# Editing a minibinder against an HMA domain-containing protein

The target is an HMA domain-containing protein from Pasteurellaceae.

Target sequence: MKKLTTALLLSLFTFSIAQAEETKQVMLKVNEMNCQLCAYLVNKELRNIDGVISTKASIKDRTVTVVEDPKVSDEQLINAIHKLEYTAEVVK

Starting binder sequence: SFTIMLVRNAPEFNRHFVRRFPGMSDEMPDAVQRVMEEVIDRVEREVPARMSRRQERRVMRRIEREVFERAARVMRRDYGYEPLPP

The two are predicted to dock like this:
Amino acid sequence: MKKLTTALLLSLFTFSIAQAEETKQVMLKVNEMNCQLCAYLVNKELRNIDGVISTKASIKDRTVTVVEDPKVSDEQLINAIHKLEYTAEVVK
Amino acid sequence: SFTIMLVRNAPEFNRHFVRRFPGMSDEMPDAVQRVMEEVIDRVEREVPARMSRRQERRVMRRIEREVFERAARVMRRDYGYEPLPP
Repeated sequence: MKKLTTALLLSLFTFSIAQAEETKQVMLKVNEMNCQLCAYLVNKELRNIDGVISTKASIKDRTVTVVEDPKVSDEQLINAIHKLEYTAEVVK
Repeated sequence: SFTIMLVRNAPEFNRHFVRRFPGMSDEMPDAVQRVMEEVIDRVEREVPARMSRRQERRVMRRIEREVFERAARVMRRDYGYEPLPP
């Protein structure tokens, strides 16, 4: 009983650590993102991409910051924005 | 498509939104953005894939009404903000 409980707890620890291991951050400039509904649309399209973890849009700066799995390419992000008939470019 | 309808109507929606909620002209709290997402996602599931322009206008009025009602509730509850009348 005690040994089985200990093994279960250790397994949960290692599982949790592995899940939080690797992300990258990319910022896009989206000139058309100048309103509240515009920001919603940008966030929504980006979040539909498998591997995108979070997005934060700035209407003031017309940028969106994306936290994503390393497998997500810049092309995938740009193409998602193009579905809105908006433009996108990666910011350094 | 539903997404393009939203893109087409975004300028008018924004004008009405800023009139009702002037403090959010260039910033929107995360709670308000979540409300907008929840309303719009639900409406998308409930409408036909193809809509006439008249149907689109009706759907956009519904989206505006539901978003603004729920956003107003969030703002009163969480921020003590009283929105302007429509």

All structures and effects on binding described here are computer predictions, not measurements.

## V7M and Q33R

The binder's V7, in helix 1, grazes target L41, L84 and Y86, while Q33, in helix 2, grazes target A39, Y40 and N43. What happens when V7M and Q33R lengthen both side chains?

Result: Predicted binding is essentially unchanged, and the starting binder remains the parent sequence, on which further edits are made. M7 rests against target L84, R33 finds no lasting partner, and contacts gained elsewhere may offset those lost.

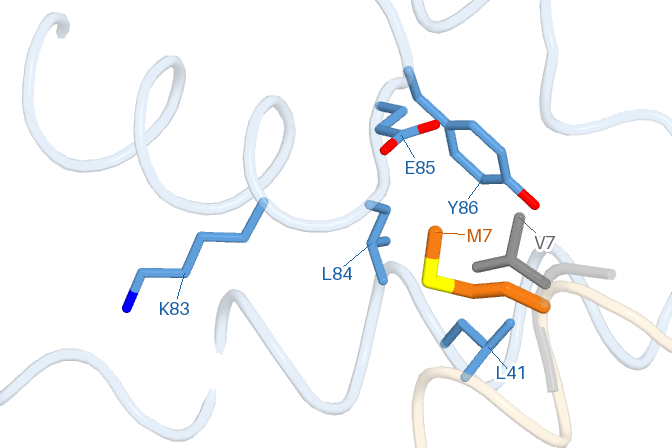
V7M near target L41, L84 and Y86, with the old side chain in gray, the new one in orange and target residues in blue. Here and below, any dashes link polar atoms that lie close in one sampled model; the text counts only contacts that most of the models share.

## T3K and N14L

In binder helix 1, T3 lightly touches target L41, E45 and L84, and N14 sits against target C35. How does a variant fare with a positive charge from T3K and a nonpolar side chain from N14L?

Result: Predicted binding is sharply reduced, and neither edit is kept. The binder cannot be placed reliably, so there are no new contacts to interpret.

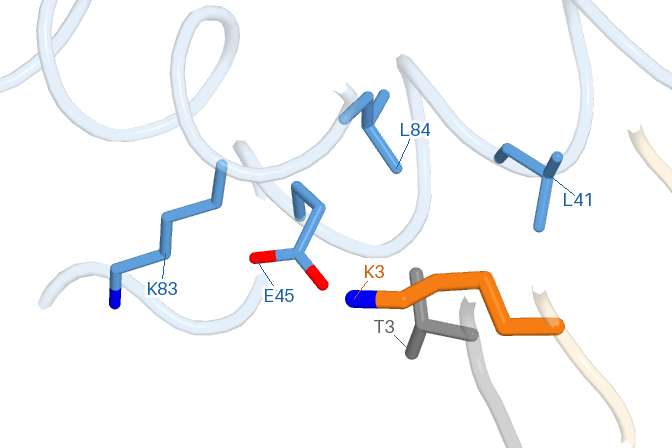
T3K beside target L41, E45 and L84.

## T3Y and N14L

This variant again replaces the amide next to target C35 through N14L, but T3Y puts a ring where threonine skims target L41, E45 and L84. Does the different pairing matter?

Result: This pair is also expected to reduce affinity greatly and is dropped. No dependable complex emerges. The shared N14L is the likelier cause, perhaps because the site needs a polar group, though it is never tested alone.

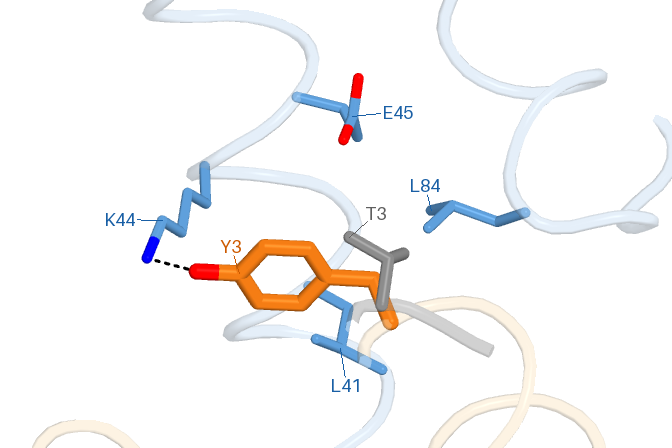
T3Y with target L41, K44, E45 and L84.

## A10Y

The methyl group of A10, in binder helix 1, lies against target L37. What does the much larger side chain of A10Y do here?

Result: Predicted binding is greatly reduced, so alanine stays. The binder has no reliable position on the target, and a reasonable inference is that the ring cannot fit where the helix approaches so closely.

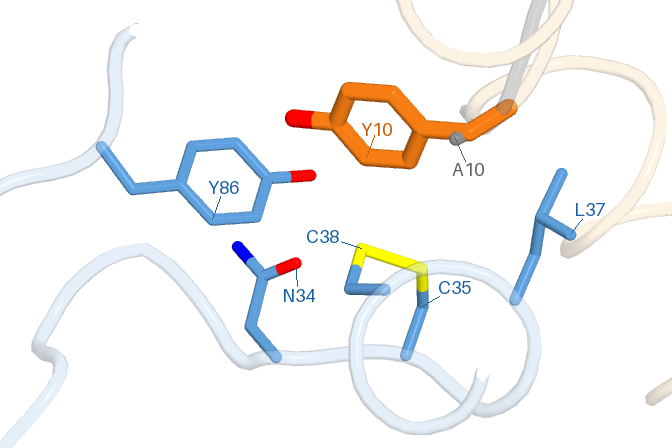
A10Y among target C35, L37, C38 and Y86.

## E37Y and D41Y

In binder helix 2, E37 lies against target Y40 and forms a salt bridge with target R47. D41 hydrogen-bonds to the same tyrosine and pairs with target K44. What follows when E37Y and D41Y exchange both charges for rings?

Result: Predicted binding is about the same, and the parent sequence stands. Y37 still meets target Y40, while Y41 makes no consistent contact. The two salt bridges appear dispensable, possibly because water competes for these charges.

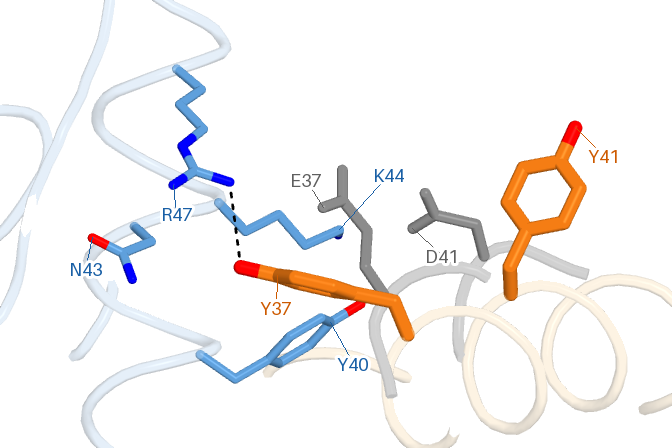
E37Y and D41Y facing target Y40, K44 and R47.

## F17S and S25Y

F17, in binder helix 1, leans on target Q36, which S25 in the following loop only brushes. Together, F17S and S25Y move an aromatic ring from helix to loop. How does binding respond?

Result: The pair is expected to enhance affinity, and this variant becomes the parent sequence. S17 has no stable contact here, and the backbone hydrogen bond to target Q36 passes from binder M24 to Y25. Target K44 switches its salt bridge from binder D41 to E44. Binder M36 also reaches Q36, suggesting that the glutamine has room to settle differently.

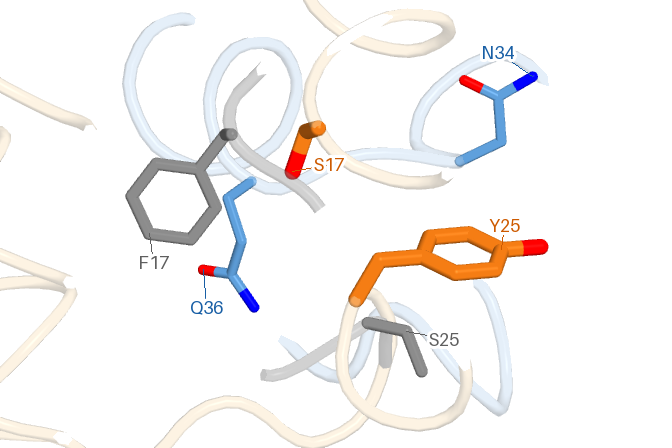
F17S and S25Y around target N34 and Q36.

## A10I and E44Q

Binder A10 touches target L37, and E44, in helix 2, now pairs with target K44. What comes of adding branched bulk with A10I while removing a charge with E44Q?

Result: Little change in affinity is expected, and the edits are not retained. I10 contacts target L37 and C38, while binder D41 resumes the salt bridge, which may compensate for E44Q. Position 10 seems to tolerate moderate aliphatic bulk, though not tyrosine.

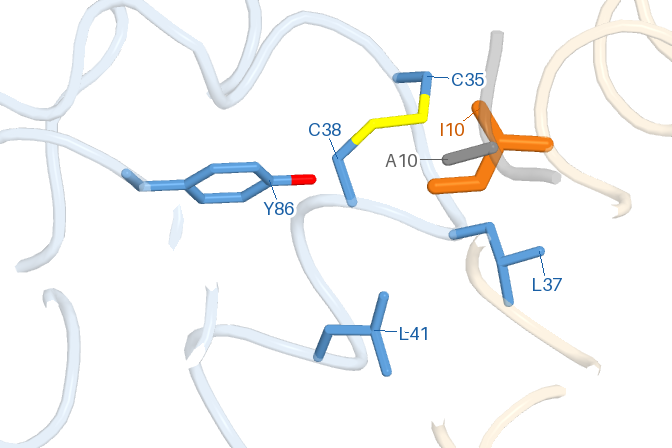
A10I next to target L37, C38 and L41.

## F13I and I40V

F13, in binder helix 1, presses on target L37, and I40, in helix 2, on target Y40. F13I and I40V keep both positions hydrophobic but make them smaller. How much does size matter?

Result: Predicted binding is strongly reduced, with no trustworthy arrangement of the complex, and the variant is set aside. Trimming may leave gaps around these two target side chains, but the effects of the edits cannot be separated.

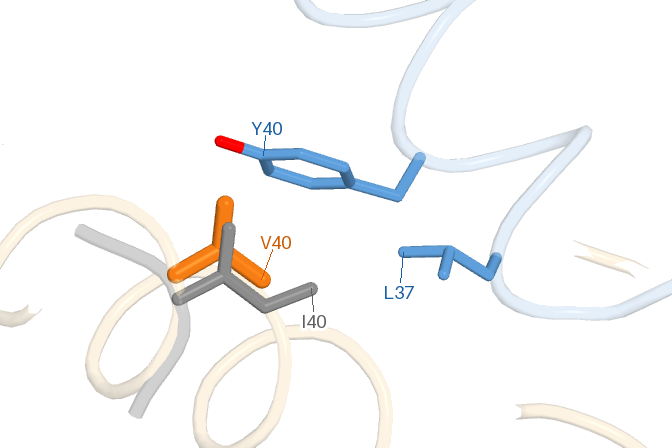
I40V alongside target L37 and Y40.

## L6M and N14Q

In helix 1 of the parent sequence, L6 contacts target Y40 and L41, and N14 contacts target C35. What is the effect of L6M and N14Q, which offer similar chemistry with longer reach?

Result: The edits are expected to reduce affinity and are left behind. M6 meets target L37 and L41, Q14 stays on target C35, and binder Y25 picks up target I59. These contacts do not explain the decline.

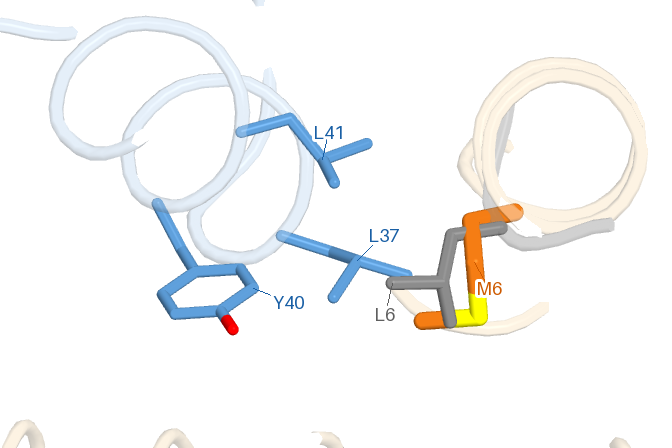
L6M near target L37, Y40 and L41.

## L6Y and D26N

Binder L6 rests on target Y40 and L41, and the binder's loop residue D26 on target I59. How does the variant do when L6Y introduces a ring and D26N neutralizes the acid?

Result: Predicted binding is severely reduced, so the parent sequence is retained. No credible complex is available to inspect. Crowding by tyrosine is plausible, although the lost charge could also contribute.

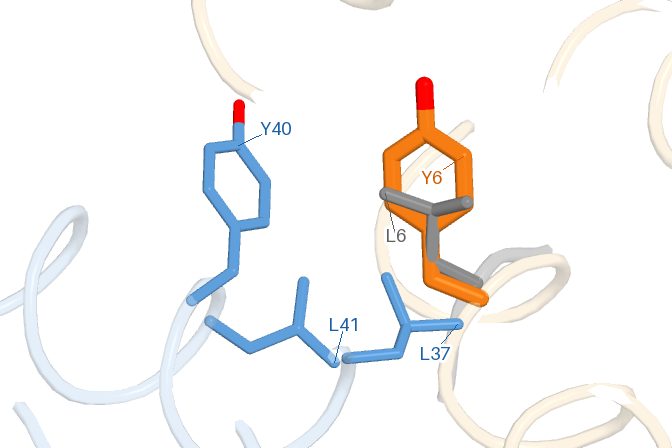
L6Y with target L37, Y40 and L41.

## F13I and N14Y

Binder neighbors F13 and N14 cover target L37 and C35, respectively. What if F13I shrinks the first while N14Y enlarges the second?

Result: A large reduction in affinity is expected, and both edits are discarded. The binder's placement is uncertain, as in the other F13I variant. That hints at a need for phenylalanine, but tyrosine at position 14 could be disruptive in itself.

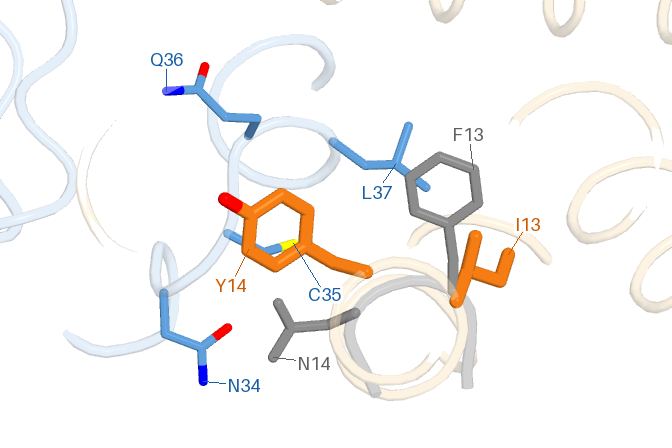
F13I and N14Y by target C35, Q36 and L37.

## N14D

N14D keeps the shape of the binder side chain lying on target C35 but gives it a negative charge. Does that alter binding?

Result: Predicted binding is roughly unchanged, and asparagine is kept. D14 touches target C35 and Q36 and hydrogen-bonds to the backbone of target Q36 and L37. Binder Y25 also engages Q36 further. A short polar side chain seems to suit the site, with the cost of burying a charge perhaps cancelling the new bonds.

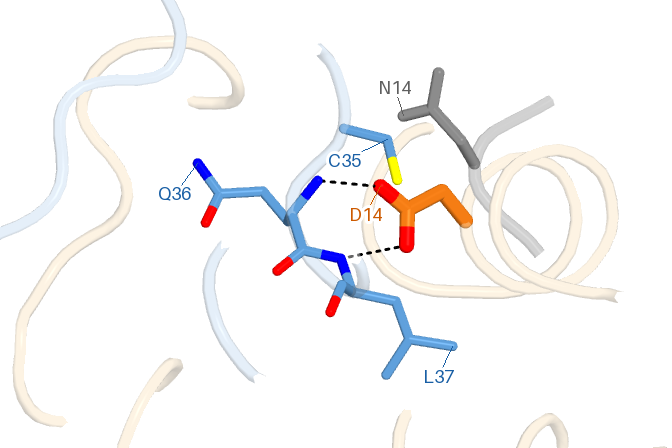
N14D near target C35, Q36 and L37, with the old binder superimposed on the new pose.

## Y25S

Binder Y25 hydrogen-bonds to target Q36 through its backbone. Y25S restores the original loop serine, leaving F17S as the only difference from the start. How does this compare with the parent sequence?

Result: Predicted binding is improved, making this the new parent sequence. S25 only skims target I59, and target K44 returns from binder E44 to D41, neither of which clearly explains the gain. The comparison does isolate F17S as favorable, possibly because serine suits the polar target Q36 better than a bulky ring does.

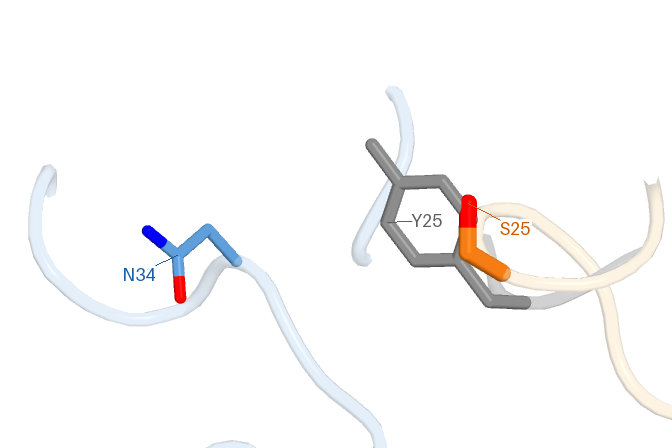
Y25S with target N34.

## E27D

E27, in the binder loop, makes only glancing contact with target Q36 and K60. What does shortening it by one carbon through E27D do?

Result: Predicted binding is effectively unchanged, so glutamate remains. D27 lies against target S58 and I59, hydrogen-bonding to the serine and to the isoleucine's backbone, while binder D26 gains a backbone hydrogen bond to target Q36. Such bonds may do little more than replace those made with water.

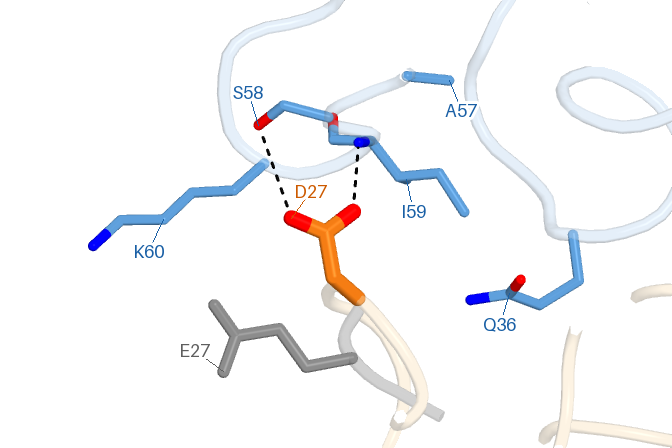
E27D beside target Q36, S58, I59 and K60.

## I4M and M36F

I4, in binder helix 1, scarcely reaches target K83, whereas M36, in helix 2, nestles against target Q36, L37 and Y40. What happens with a flexible chain from I4M and a rigid ring from M36F?

Result: The combination is expected to enhance affinity, and both edits enter the parent sequence. M4 contacts target E85, and F36 keeps the methionine's partners, although binder D41 loses its salt bridge to target K44. The ring may fill its site more snugly, but either edit could account for the gain.

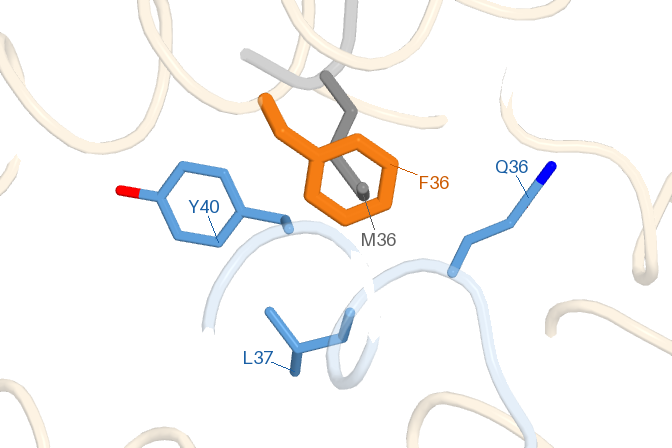
M36F among target Q36, L37 and Y40.

## A10G and S17T

In this parent sequence, A10 still touches target L37, and S17 hydrogen-bonds to target Q36. A10G takes a methyl group from helix 1, and S17T adds one. What is the net effect?

Result: Predicted binding is reduced, and neither edit carries forward. G10 hardly reaches L37, T17 has no persistent contact, and binder M24 and E27 lose their backbone hydrogen bonds to Q36. Glycine may loosen the packing and the helix, or threonine may crowd the target glutamine.

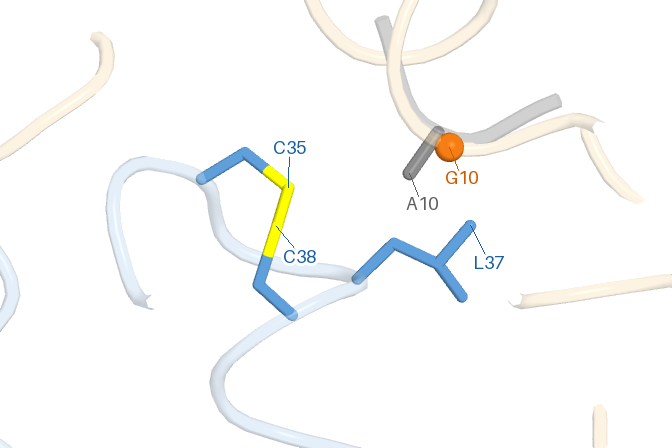
A10G next to target C35, L37 and C38.

## M28W and M75T

M28, in the binder loop, spans target Q36, A39 and Y40, while M75, in helix 3, just brushes that glutamine. How do the bulkier M28W and the smaller, more polar M75T fare together?

Result: They are expected to reduce affinity substantially and are not adopted. W28 retains only target Q36, which loses its hydrogen bonds to binder S17 and M24. Tryptophan may displace the loop, though M75T could also disturb the binder's own packing.

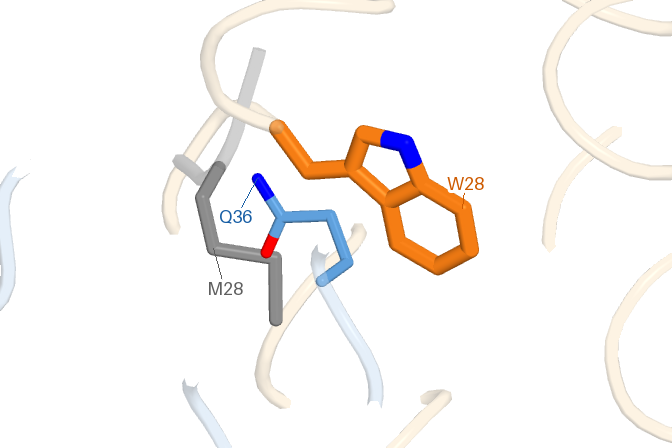
M28W near target Q36, with the old binder overlaid on the new pose.

## V7E and D30Q

Binder V7 now sits against target L84, while D30, in helix 2, has no regular partner. What results when V7E adds a negative charge and D30Q removes one?

Result: Predicted binding is greatly reduced, leaving the parent sequence in place. E7 still meets L84, but binder M4 leaves target E85, and binder S17 and M24 lose their hydrogen bonds to target Q36. An acid against a hydrophobic patch is a likely cause, although D30Q is not ruled out.

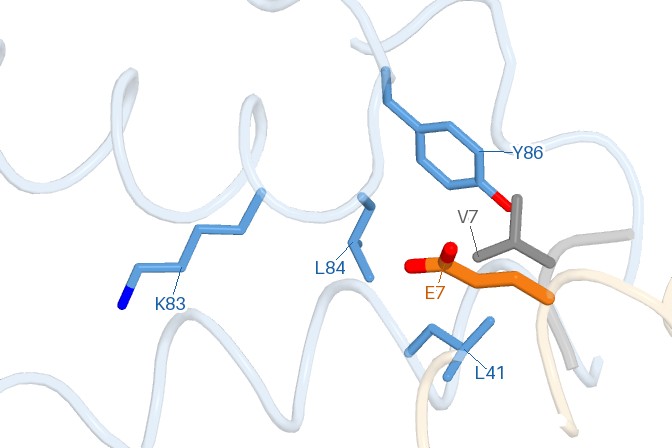
V7E facing target L41, L84 and Y86.

## V7L

V7L enlarges the binder side chain on target L84 while keeping it hydrophobic. How does the site respond to leucine?

Result: The edit is expected to reduce affinity, so valine stays. L7 reaches target L41, L84 and Y86, yet binder M4 loses target E85, and the hydrogen bonds from binder S17 and M24 to target Q36 disappear. The added bulk may shift helix 1, gaining local contact at the expense of the wider fit.

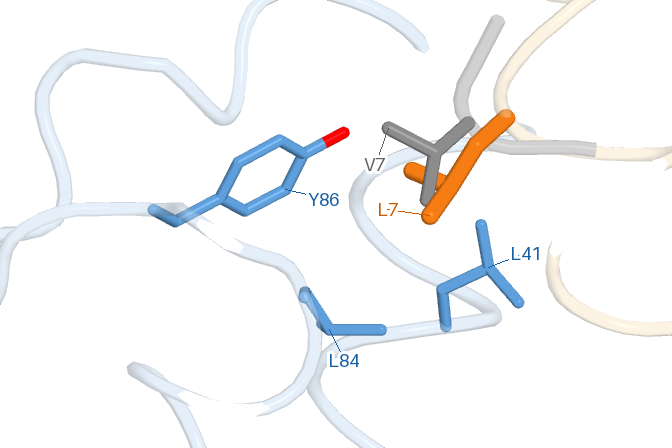
V7L among target L41, L84 and Y86.

## The final design: I4M, F17S and M36F

The best design carries I4M, F17S and M36F, and its predicted binding is greatly improved over the start, with a confidently modelled interface.

Final binder sequence: SFTMMLVRNAPEFNRHSVRRFPGMSDEMPDAVQRVFEEVIDRVEREVPARMSRRQERRVMRRIEREVFERAARVMRRDYGYEPLPP

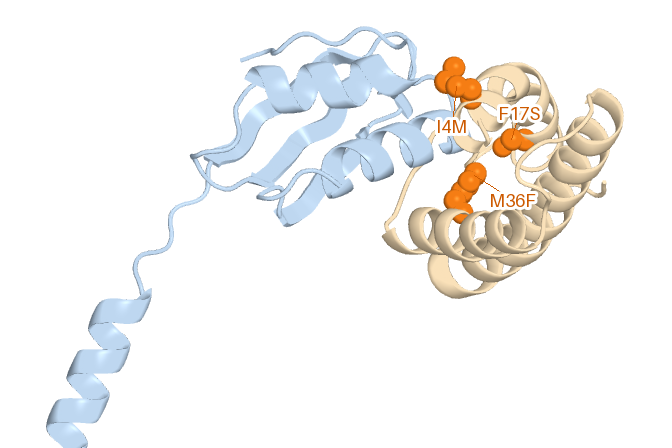
The whole final complex, with the target in pale blue, the binder in pale orange and side chains that differ from the start as orange spheres.

## What this target wants from a binder

The predictions favor closely fitted hydrophobic side chains around target L37, Y40 and L41, supplied by binder L6, A10, F13, M28, F36 and I40. Nearby, binder V7 meets target L84 and M4 meets target E85, with M4 and F36 supported only as a pair. Around target C35 and Q36, the preference is for short polar side chains: asparagine or aspartate at binder position 14 and serine at 17. Serine is also preferred to tyrosine at 25, in a loop whose M24 and E27 make backbone hydrogen bonds to Q36.

Binder E27, Q33 and E37 add polar contacts with target K60, N43 and R47, respectively, but variants that alter them leave predicted binding about the same.

The clearest edits to avoid are A10Y and V7L, each unfavorable alone. Paired edits also caution against shrinking binder F13 or I40, placing large rings at 6 or 28, and using glycine at 10, an acid at 7, or longer or nonpolar side chains at 14. Overall, the predictions favor preserving the fit around target Q36, L37 and Y40 over simply adding contacts.